# Shaping a minibinder against a DUF3052 family protein

The target is a bacterial protein of the DUF3052 family, and the sequence used may be a single domain of it. The site considered here comprises a strand of its sheet, the loops on either side, a short helix and parts of neighbouring strands.

Target sequence: MPARAPDRGYSGTPLPRKLGIREGSEVAILAEGAHYRLTGPYDVIVFFAQSQAEVARRFRELAERLEPNGRLWLCWPKRSSGLPTDITENSLREIVLPSGLVDNKVAAIDEQWSGLQFVIRLENR

Starting binder, 67 residues: QKFKNPELIIRLKIQTKKRIKIIKKVKENVKGVVIRQDGPSVNIESDDKEIMFKVLDIVFKILMGKE

This is the structural model for those sequences.
């Protein structure tokens, strides 16, 4: 008789939950090239970007559409992905932190994408 | 500071090809959703947590090039 079932080698945290998405969330998901206004406000905004210029152009509008306790995920390709990018984790901070947002979580989104979560500082909510 | 419930609204602003693929995959694999297109935007609504996560899983896989 088999003595042990296979373990739970997969952590069991689905990507949406890793991003803070839960029942009742209003979520916007964007990629480069979109220029339409968001209505919002949103609990979670996820933006897939490949250039610093696009992040710089869009991030303030995105942040303005967050709920006070909302999360802005900026996602960019890992070096191993082969996708072109000039984005690094630190370049996102250089672009975004002067606005008054702060980062508080970094995550691998998958094997080809990284993400950095920005939130509104508690004193500014 | 409460998240709103019971609706999940996913607003997609993405390339037309990926948008069409997402709608097709959601219709084929998920019941209990309402899908509305509004120009370049697609709104997907559900009031069920399990359905919400199935839809998001499909969306992210397509956006990240896994499907």
């Amino acid at each position: 008789m088999p003595a042990r079932a296979p373990d739970r080698g997969y952590s069991g945290t689905p990507l949406p939950r890793k991003l803070g998405i839960r029942e009742g969330s209003e979520v916007a998901i964007l990629a480069e090239g979109a220029h339409y206004r968001l209505t919002g406000p949103y609990d979670v905004i996820v933006f897939f970007a490949q250039s610093q210029a696009e992040v710089a152009r869009r991030f303030r509008e995105l942040a303005e559409r967050l709920e006070p306790n909302g999360r802005l995920w900026l996602c960019w390709p890992k070096r191993s992905s082969g996708l072109p990018t000039d984005i690094t984790e630190n370049s996102l901070r250089e672009i975004v932190l002067p606005s008054g947002l702060v980062d508080n979580k970094v995550a691998a989104i998958d094997e080809q994408w990284s993400g950095l979560q920005f939130v509104i500082r508690l004193e500014n909510r | 500071q409460k998240f709103k419930n019971p609706e999940l609204i996913i607003r997609l602003k993405i390339q037309t090809k990926k948008r069409i693929k997402i709608i097709k995959k959601v219709k084929e694999n998920v019941k209990g959703v309402v899908i509305r297109q509004d120009g370049p935007s697609v709104n997907i609504e559900s009031d069920d947590k399990e359905i919400m996560f199935k839809v998001l899983d499909i969306v992210f896989k397509i956006l990240m090039g896994k499907e």

All structures and changes in binding described here come from computation, not experiment. Every mutation is in the binder, and each variant is built on and compared with the reference, the best design so far. The first reference is the starting binder, which the model cannot place reliably on the target.

## The binder's first strand

With phenylalanine in place of Ile14, predicted binding is essentially unchanged. Neither version settles into a dependable position, so the larger side chain cannot be judged by its contacts. The mutation is set aside.

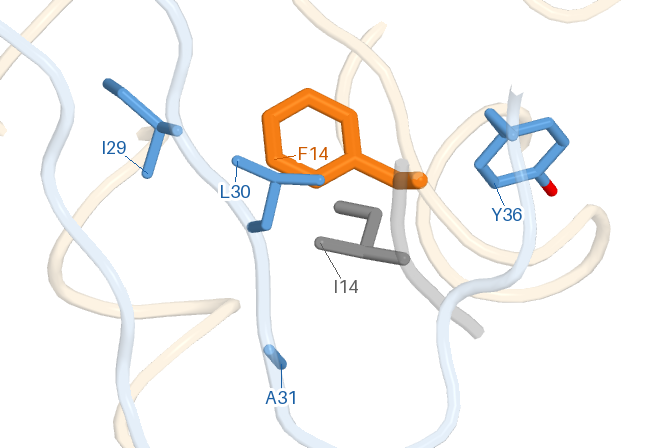
Phenylalanine in place of Ile14 near target Ile29, Leu30 and Tyr36, with the old side chain gray, the new one orange and target residues blue. Here and below, any dashes link polar atoms that lie close in one sampled model; the discussion ignores those that don't recur across predictions.

A variant with aspartate in place of Lys4 and histidine in place of Arg11 is far more likely to bind, by the model. A defined complex appears. His11 hydrogen bonds to target Glu26 and lies against it, Ala28 and Tyr42, while its backbone pairs with target Val27 and Ile29, as in a shared β-sheet. Asp4, in a loop, has no lasting contact. Although histidine is the one at the interface, the two contributions cannot be separated. Both mutations enter the reference.

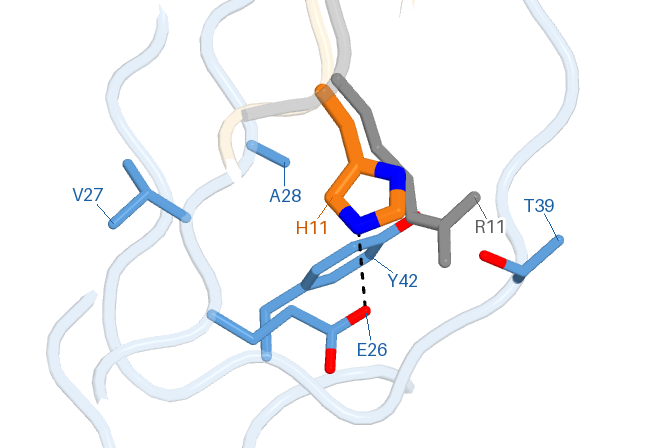
Histidine in place of Arg11, with target Glu26, Ala28 and Tyr42.

Tryptophan in place of Lys13 leaves predicted binding about level. Both residues pair through the backbone with target Ile29 and Ala31 and rest on Leu30, Tyr36 and Leu38. The indole trades lysine's hydrogen bond to the backbone of target Arg37 for packing against that residue, apparently an even exchange. Lysine stays.

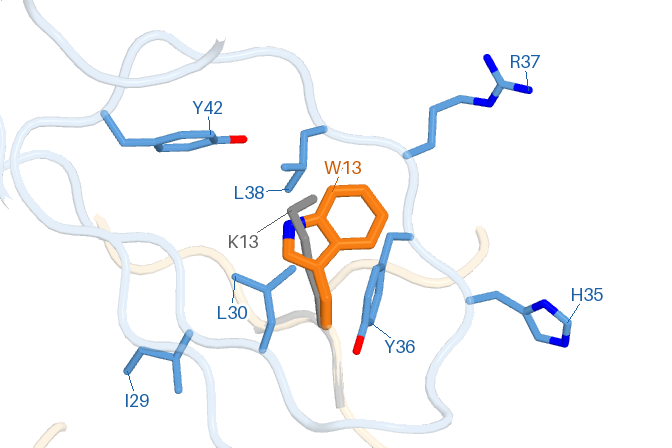
Tryptophan in place of Lys13, with target Leu30, Tyr36, Arg37 and Leu38.

With phenylalanine in place of Leu12, the binder is predicted to bind more weakly. The ring meets target Ile29 just as leucine does, but binder His11, Ile14 and Pro40 lose packing on target Ala28, Leu30 and His35, respectively. The extra bulk may disturb how the strand sits, and leucine is retained.

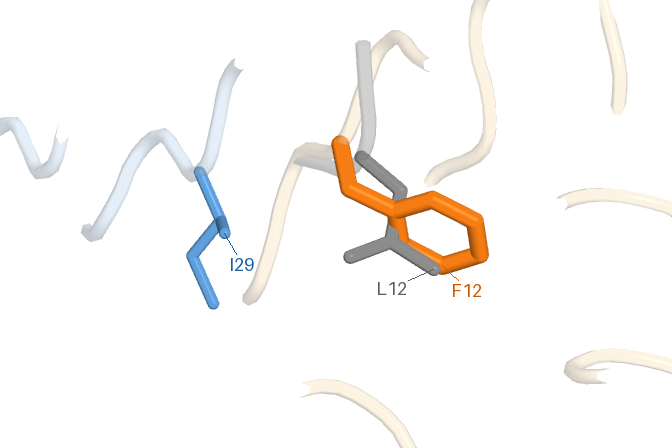
Phenylalanine in place of Leu12, beside target Ile29.

## The second helix and the tail

Tyrosine in place of Phe60 makes the design far less likely to bind, by the model. Phe60 reaches from the binder's second helix into a nonpolar patch formed by target Leu15, Leu19, Ile29 and Phe48. With tyrosine, no reliable complex forms. Burying a hydroxyl without a hydrogen-bond partner is costly, which plausibly explains so large an effect from one atom. The reference stands.

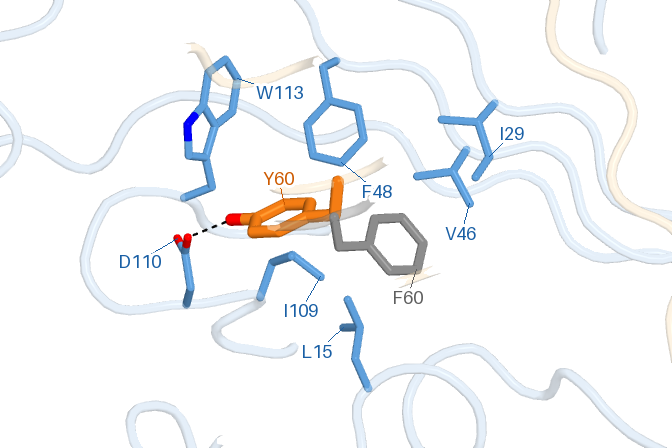
Tyrosine in place of Phe60, with target Leu15, Ile29, Val46 and Phe48.

For leucine in place of Phe60 together with phenylalanine in place of Lys66, predicted binding is much weaker. Leucine still reaches target Leu15 and Phe48 but falls short of Leu19 and Ile29. In the tail, Phe66 gives up lysine's salt bridges to target Asp110 and Glu111. A new backbone hydrogen bond from binder Met64 to target Trp113 does not compensate. Underfilling the patch is a likely cause, though either mutation could contribute, and neither is kept.

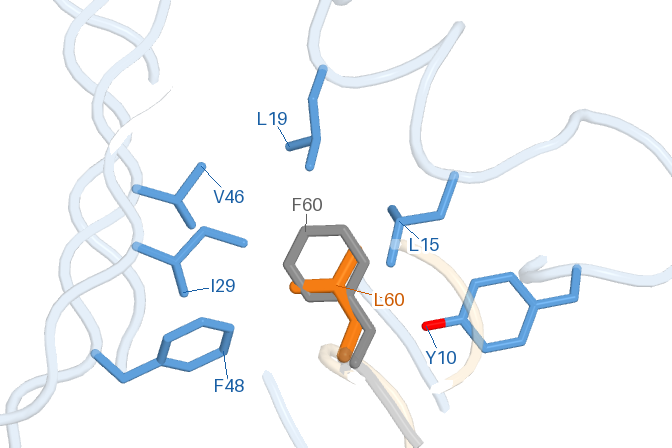
Leucine in place of Phe60, with target Leu15, Leu19, Ile29 and Phe48.

## The strand and its leading loop

With isoleucine in place of His11 and methionine in place of Gln15, predicted binding is weaker. Ile11 preserves the backbone pairing but cannot hydrogen bond to the side chain of target Glu26, and it no longer touches Ala28. Met15 rests on target Gly33 and Ala34, which glutamine only grazes. The lost polar contact may outweigh that added packing. Both mutations are dropped.

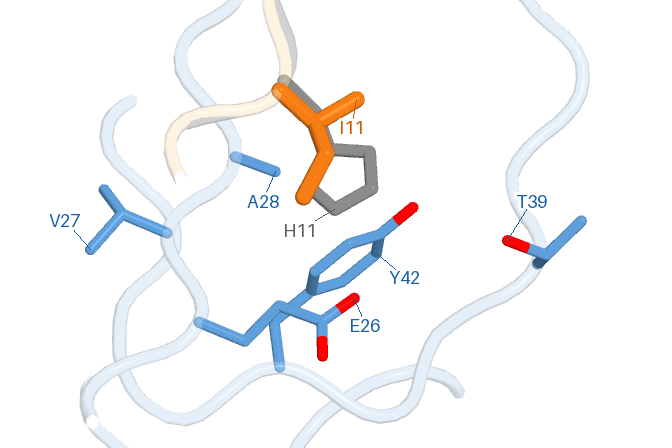
Isoleucine in place of His11, with target Glu26, Ala28 and Tyr42.

Aspartate in place of Glu7, combined with isoleucine in place of Val34, gives a binder predicted to bind more tightly. Glu7 bonds through its backbone to target Gly24 but holds a negative charge close to target Glu23. The shorter Asp7 has neither interaction and only brushes Gly24 and Ser25. Relief of repulsion is a reasonable inference, although residue 34, on the second strand and without steady target contact, could act through the fold. This variant becomes the reference.

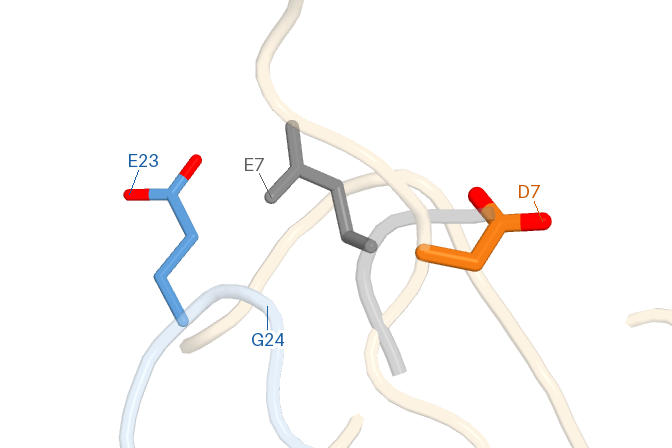
Aspartate in place of Glu7, near target Glu23 and Gly24.

A variant with phenylalanine in place of Asp7 and arginine in place of His11 is predicted to bind much more weakly. Locally it looks attractive: Phe7 lies against target Arg22 and Glu23, and Arg11 forms a salt bridge with Glu26. However, position 11 loses its packing on target Glu26 and Ala28, binder Asp38 loses a salt bridge to target Arg37, and binder Ile9 and Pro40 also lose contacts. Local gains seem to cost the wider fit, so the variant is discarded.

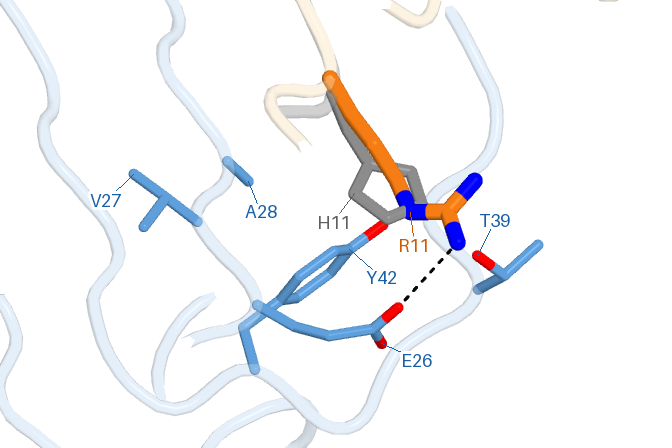
Arginine in place of His11, with target Glu26, Ala28 and Tyr42.

## The chain ends and the helix face

Glutamate in place of Lys66 makes the binder less likely to bind, by the model. The salt bridges to target Asp110 and Glu111 disappear, and glutamate finds no stable partner. A negative charge is probably unwelcome beside these two acidic residues. Lysine remains.

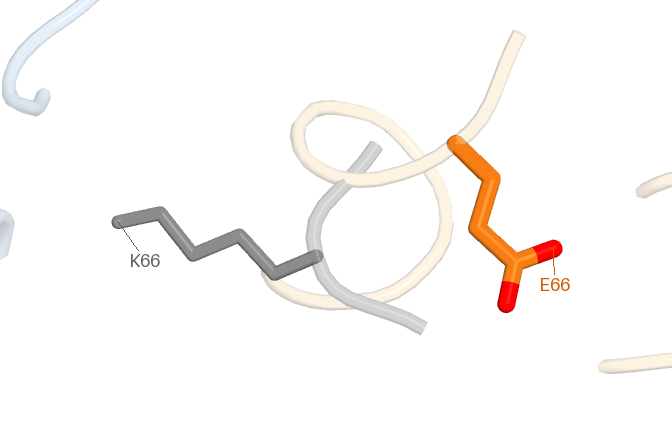
Glutamate in place of Lys66, with the old binder laid onto the new pose and no target residue close enough to draw.

With valine in place of Lys2 and serine in place of Asp7, predicted binding hardly changes. Residue 2 has no persistent target contact in either form. Ser7 restores the backbone hydrogen bond to target Gly24 without evident benefit, consistent with any short side chain sufficing here. The reference is unchanged.

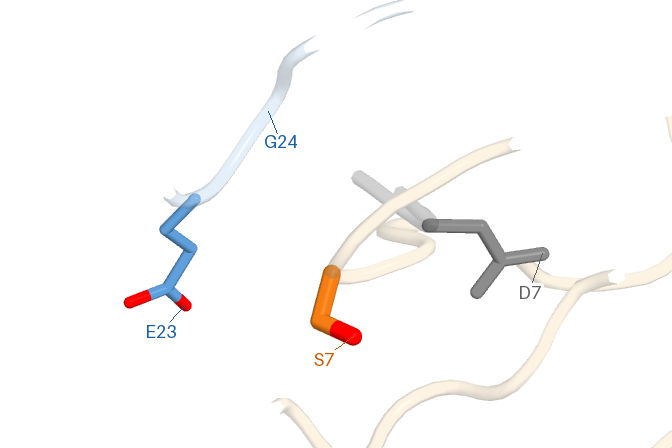
Serine in place of Asp7, near target Glu23 and Gly24.

Predicted binding is weaker with phenylalanine in place of Lys54 and alanine in place of Asp57. In the reference, these helix residues lean on target Tyr10 and skim target Thr13, respectively. Neither replacement keeps its contact, and binder Val59 parts from target Ile29. The polar pair may help seat the helix, and both original residues stay.

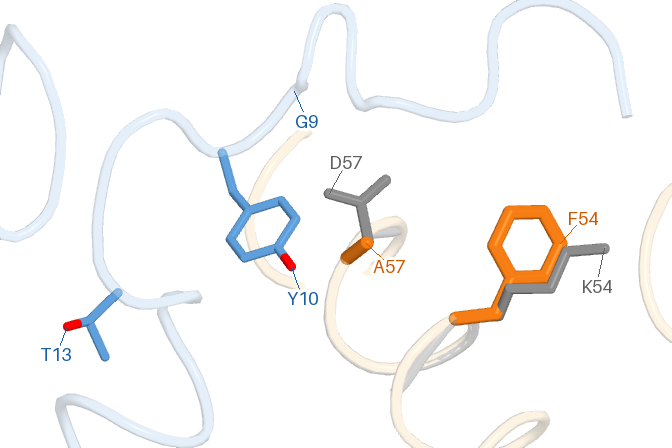
Phenylalanine in place of Lys54 and alanine in place of Asp57, with target Tyr10 and Thr13.

Phenylalanine in place of Leu12, now with threonine in place of Phe53, makes the design far less likely to bind, by the model. Phe53 covers target Pro16, a favourable pairing of rings that the small threonine cannot reproduce. Phe12 still touches target Ile29, but binder His11 loses its side-chain contacts with target Glu26 and Ala28. Since Phe12 alone was unfavourable in an earlier reference, threonine cannot take all the blame. Neither is adopted.

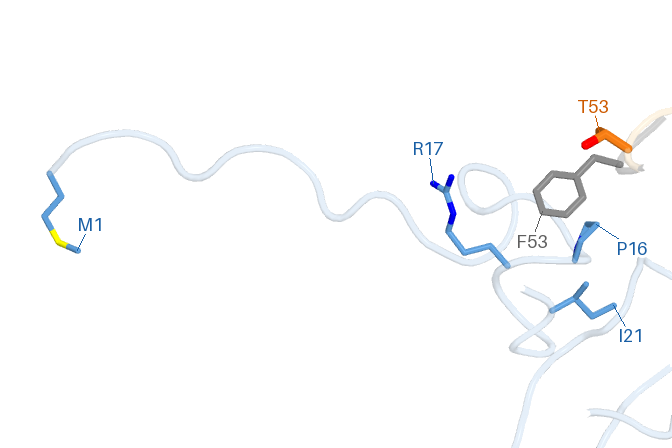
Threonine in place of Phe53, with target Pro16, Arg17 and Ile21.

## The entry to the strand

With asparagine in place of Leu8, predicted binding is much stronger. Leu8 rests on target Ile21, whereas Asn8 lies against Glu23 and forms a backbone hydrogen bond with Gly24. The binder shifts, and its Ile10 now packs against target Ile21, Arg22 and Glu23.

The strand pairing slides by two residues: His11 now bonds with target Ser25 and Val27, Lys13 with Val27 and Ile29, and Gln15 with Ile29 and Ala31. The gain probably comes from this new register, which a polar residue at position 8 may favour by vacating the nonpolar spot on target Ile21. Asn8 joins the reference.

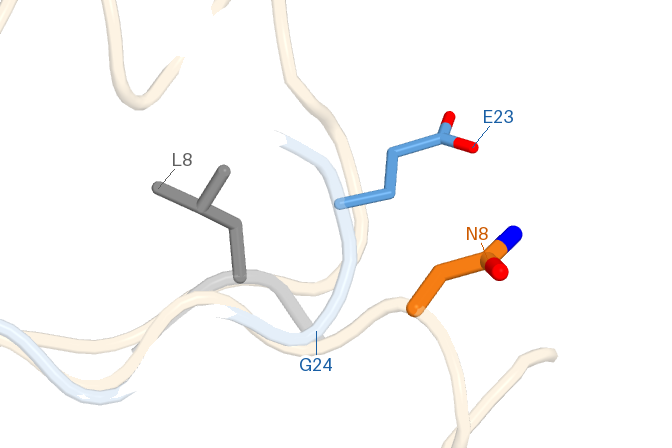
Asparagine in place of Leu8 near target Glu23 and Gly24, with the old binder laid onto the new pose.

Given asparagine in place of Ile10, the binder is predicted to bind far more weakly. Asn10 hydrogen bonds to the backbone of target Gly24 but abandons the packing on Ile21, Arg22 and Glu23, while binder Asn8 loses its own bond to Gly24. Binder Phe53 picks up a contact with target Ile21, to little avail. Position 10 appears to need nonpolar bulk, and isoleucine is kept.

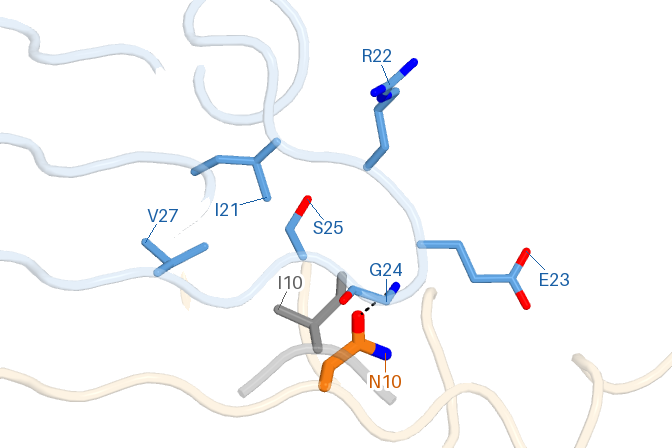
Asparagine in place of Ile10, with target Ile21, Arg22, Glu23 and Gly24.

Threonine in place of Ile9, with alanine in place of Lys13, leaves the design about as likely to bind, by the model. Both positions retain their backbone hydrogen bonds, to target Gly24 and to Val27 and Ile29, respectively. Alanine loses lysine's contact with target Tyr42, and nearby packing reshuffles. These positions seem to contribute mainly through the backbone. The mutations are not carried forward.

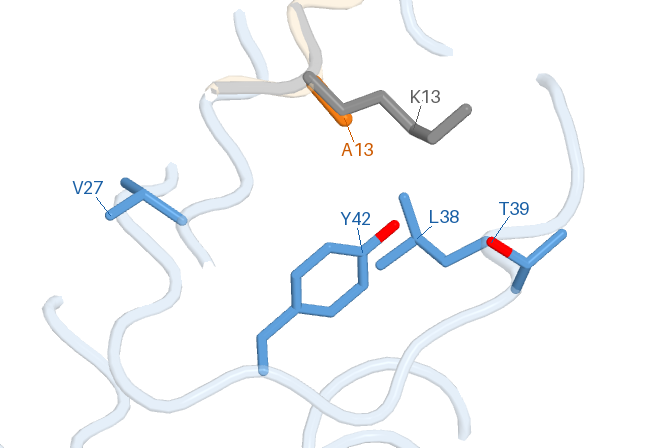
Alanine in place of Lys13, with target Val27, Leu38 and Tyr42.

## The strand's far end, the helix and the tail

With asparagine in place of Gln15 and lysine in place of Phe53, predicted binding is far weaker. In the reference, Gln15 pairs with the target strand and lies on target Leu30 and Tyr36, while Phe53 covers target Pro14, Pro16 and Arg17. The variant cannot be placed reliably. A shorter side chain at 15 or a positive charge near target Arg17 could each be responsible. Both mutations are rejected.

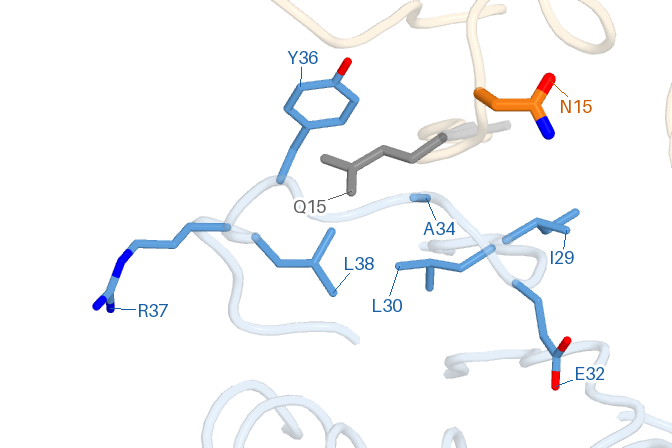
Asparagine in place of Gln15 near target Ile29, Leu30 and Tyr36, with the variant laid onto the earlier design's pose.

Leucine in place of Lys66 makes little difference to predicted binding. It forfeits the salt bridges to target Asp110 and Glu111 and merely grazes Asp110, while binder Met64 gains a backbone hydrogen bond to target Trp113. The bridges thus seem dispensable in this pose, suggesting that glutamate's earlier penalty owed more to repulsion. The reference keeps lysine.

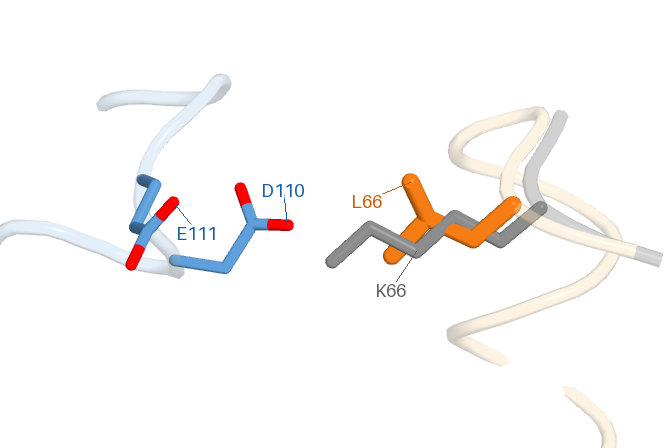
Leucine in place of Lys66, with target Asp110 and Glu111.

## What the target wants from a binder

The best design carries Asp4, Asp7, Asn8, His11 and Ile34. By the model, it is far more likely to bind than the starting binder, and its interface is confidently predicted.

Final sequence: QKFDNPDNIIHLKIQTKKRIKIIKKVKENVKGVIIRQDGPSVNIESDDKEIMFKVLDIVFKILMGKE

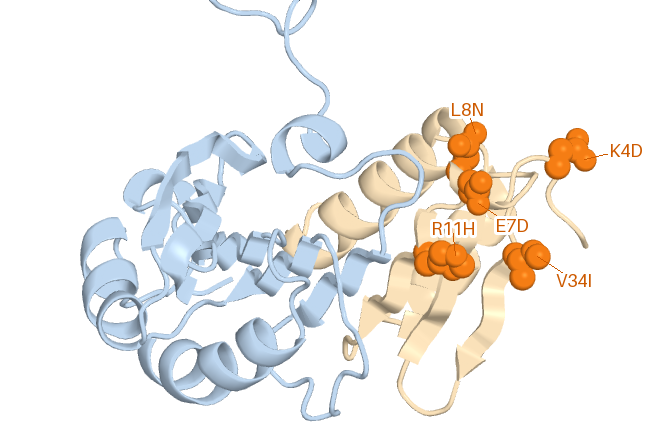
The whole final complex, with the target pale blue, the binder pale orange and side chains that differ from the start as orange spheres.

The predictions favour a binder that extends the target's sheet, pairing through binder positions 11, 13 and 15 with the target backbone from Ser25 to Ala31. The approach to this strand suits a short residue at 7, asparagine at 8 and a nonpolar isoleucine at 10. Histidine at 11 and leucine at 12 are preferred, although their alternatives were tried only before the register shifted. Glutamine at 15 is worth keeping, while 9 and 13 appear tolerant.

The predictions also favour a nonpolar helix face. Phe60 fills the patch of target Leu15, Leu19, Ile29 and Phe48, flanked by binder Leu56, Val59, Leu63 and Met64, whose roles rest on modelled contacts alone. Phe53 covers the target's prolines, though it was never changed by itself.

The features to avoid, by the model, are a hydroxyl on the ring at 60, an aromatic ring at 12, a polar replacement at 10 and a negative charge at 66. Variants that shrink residue 60 or make residue 53 polar also fare poorly, in each case alongside a second mutation.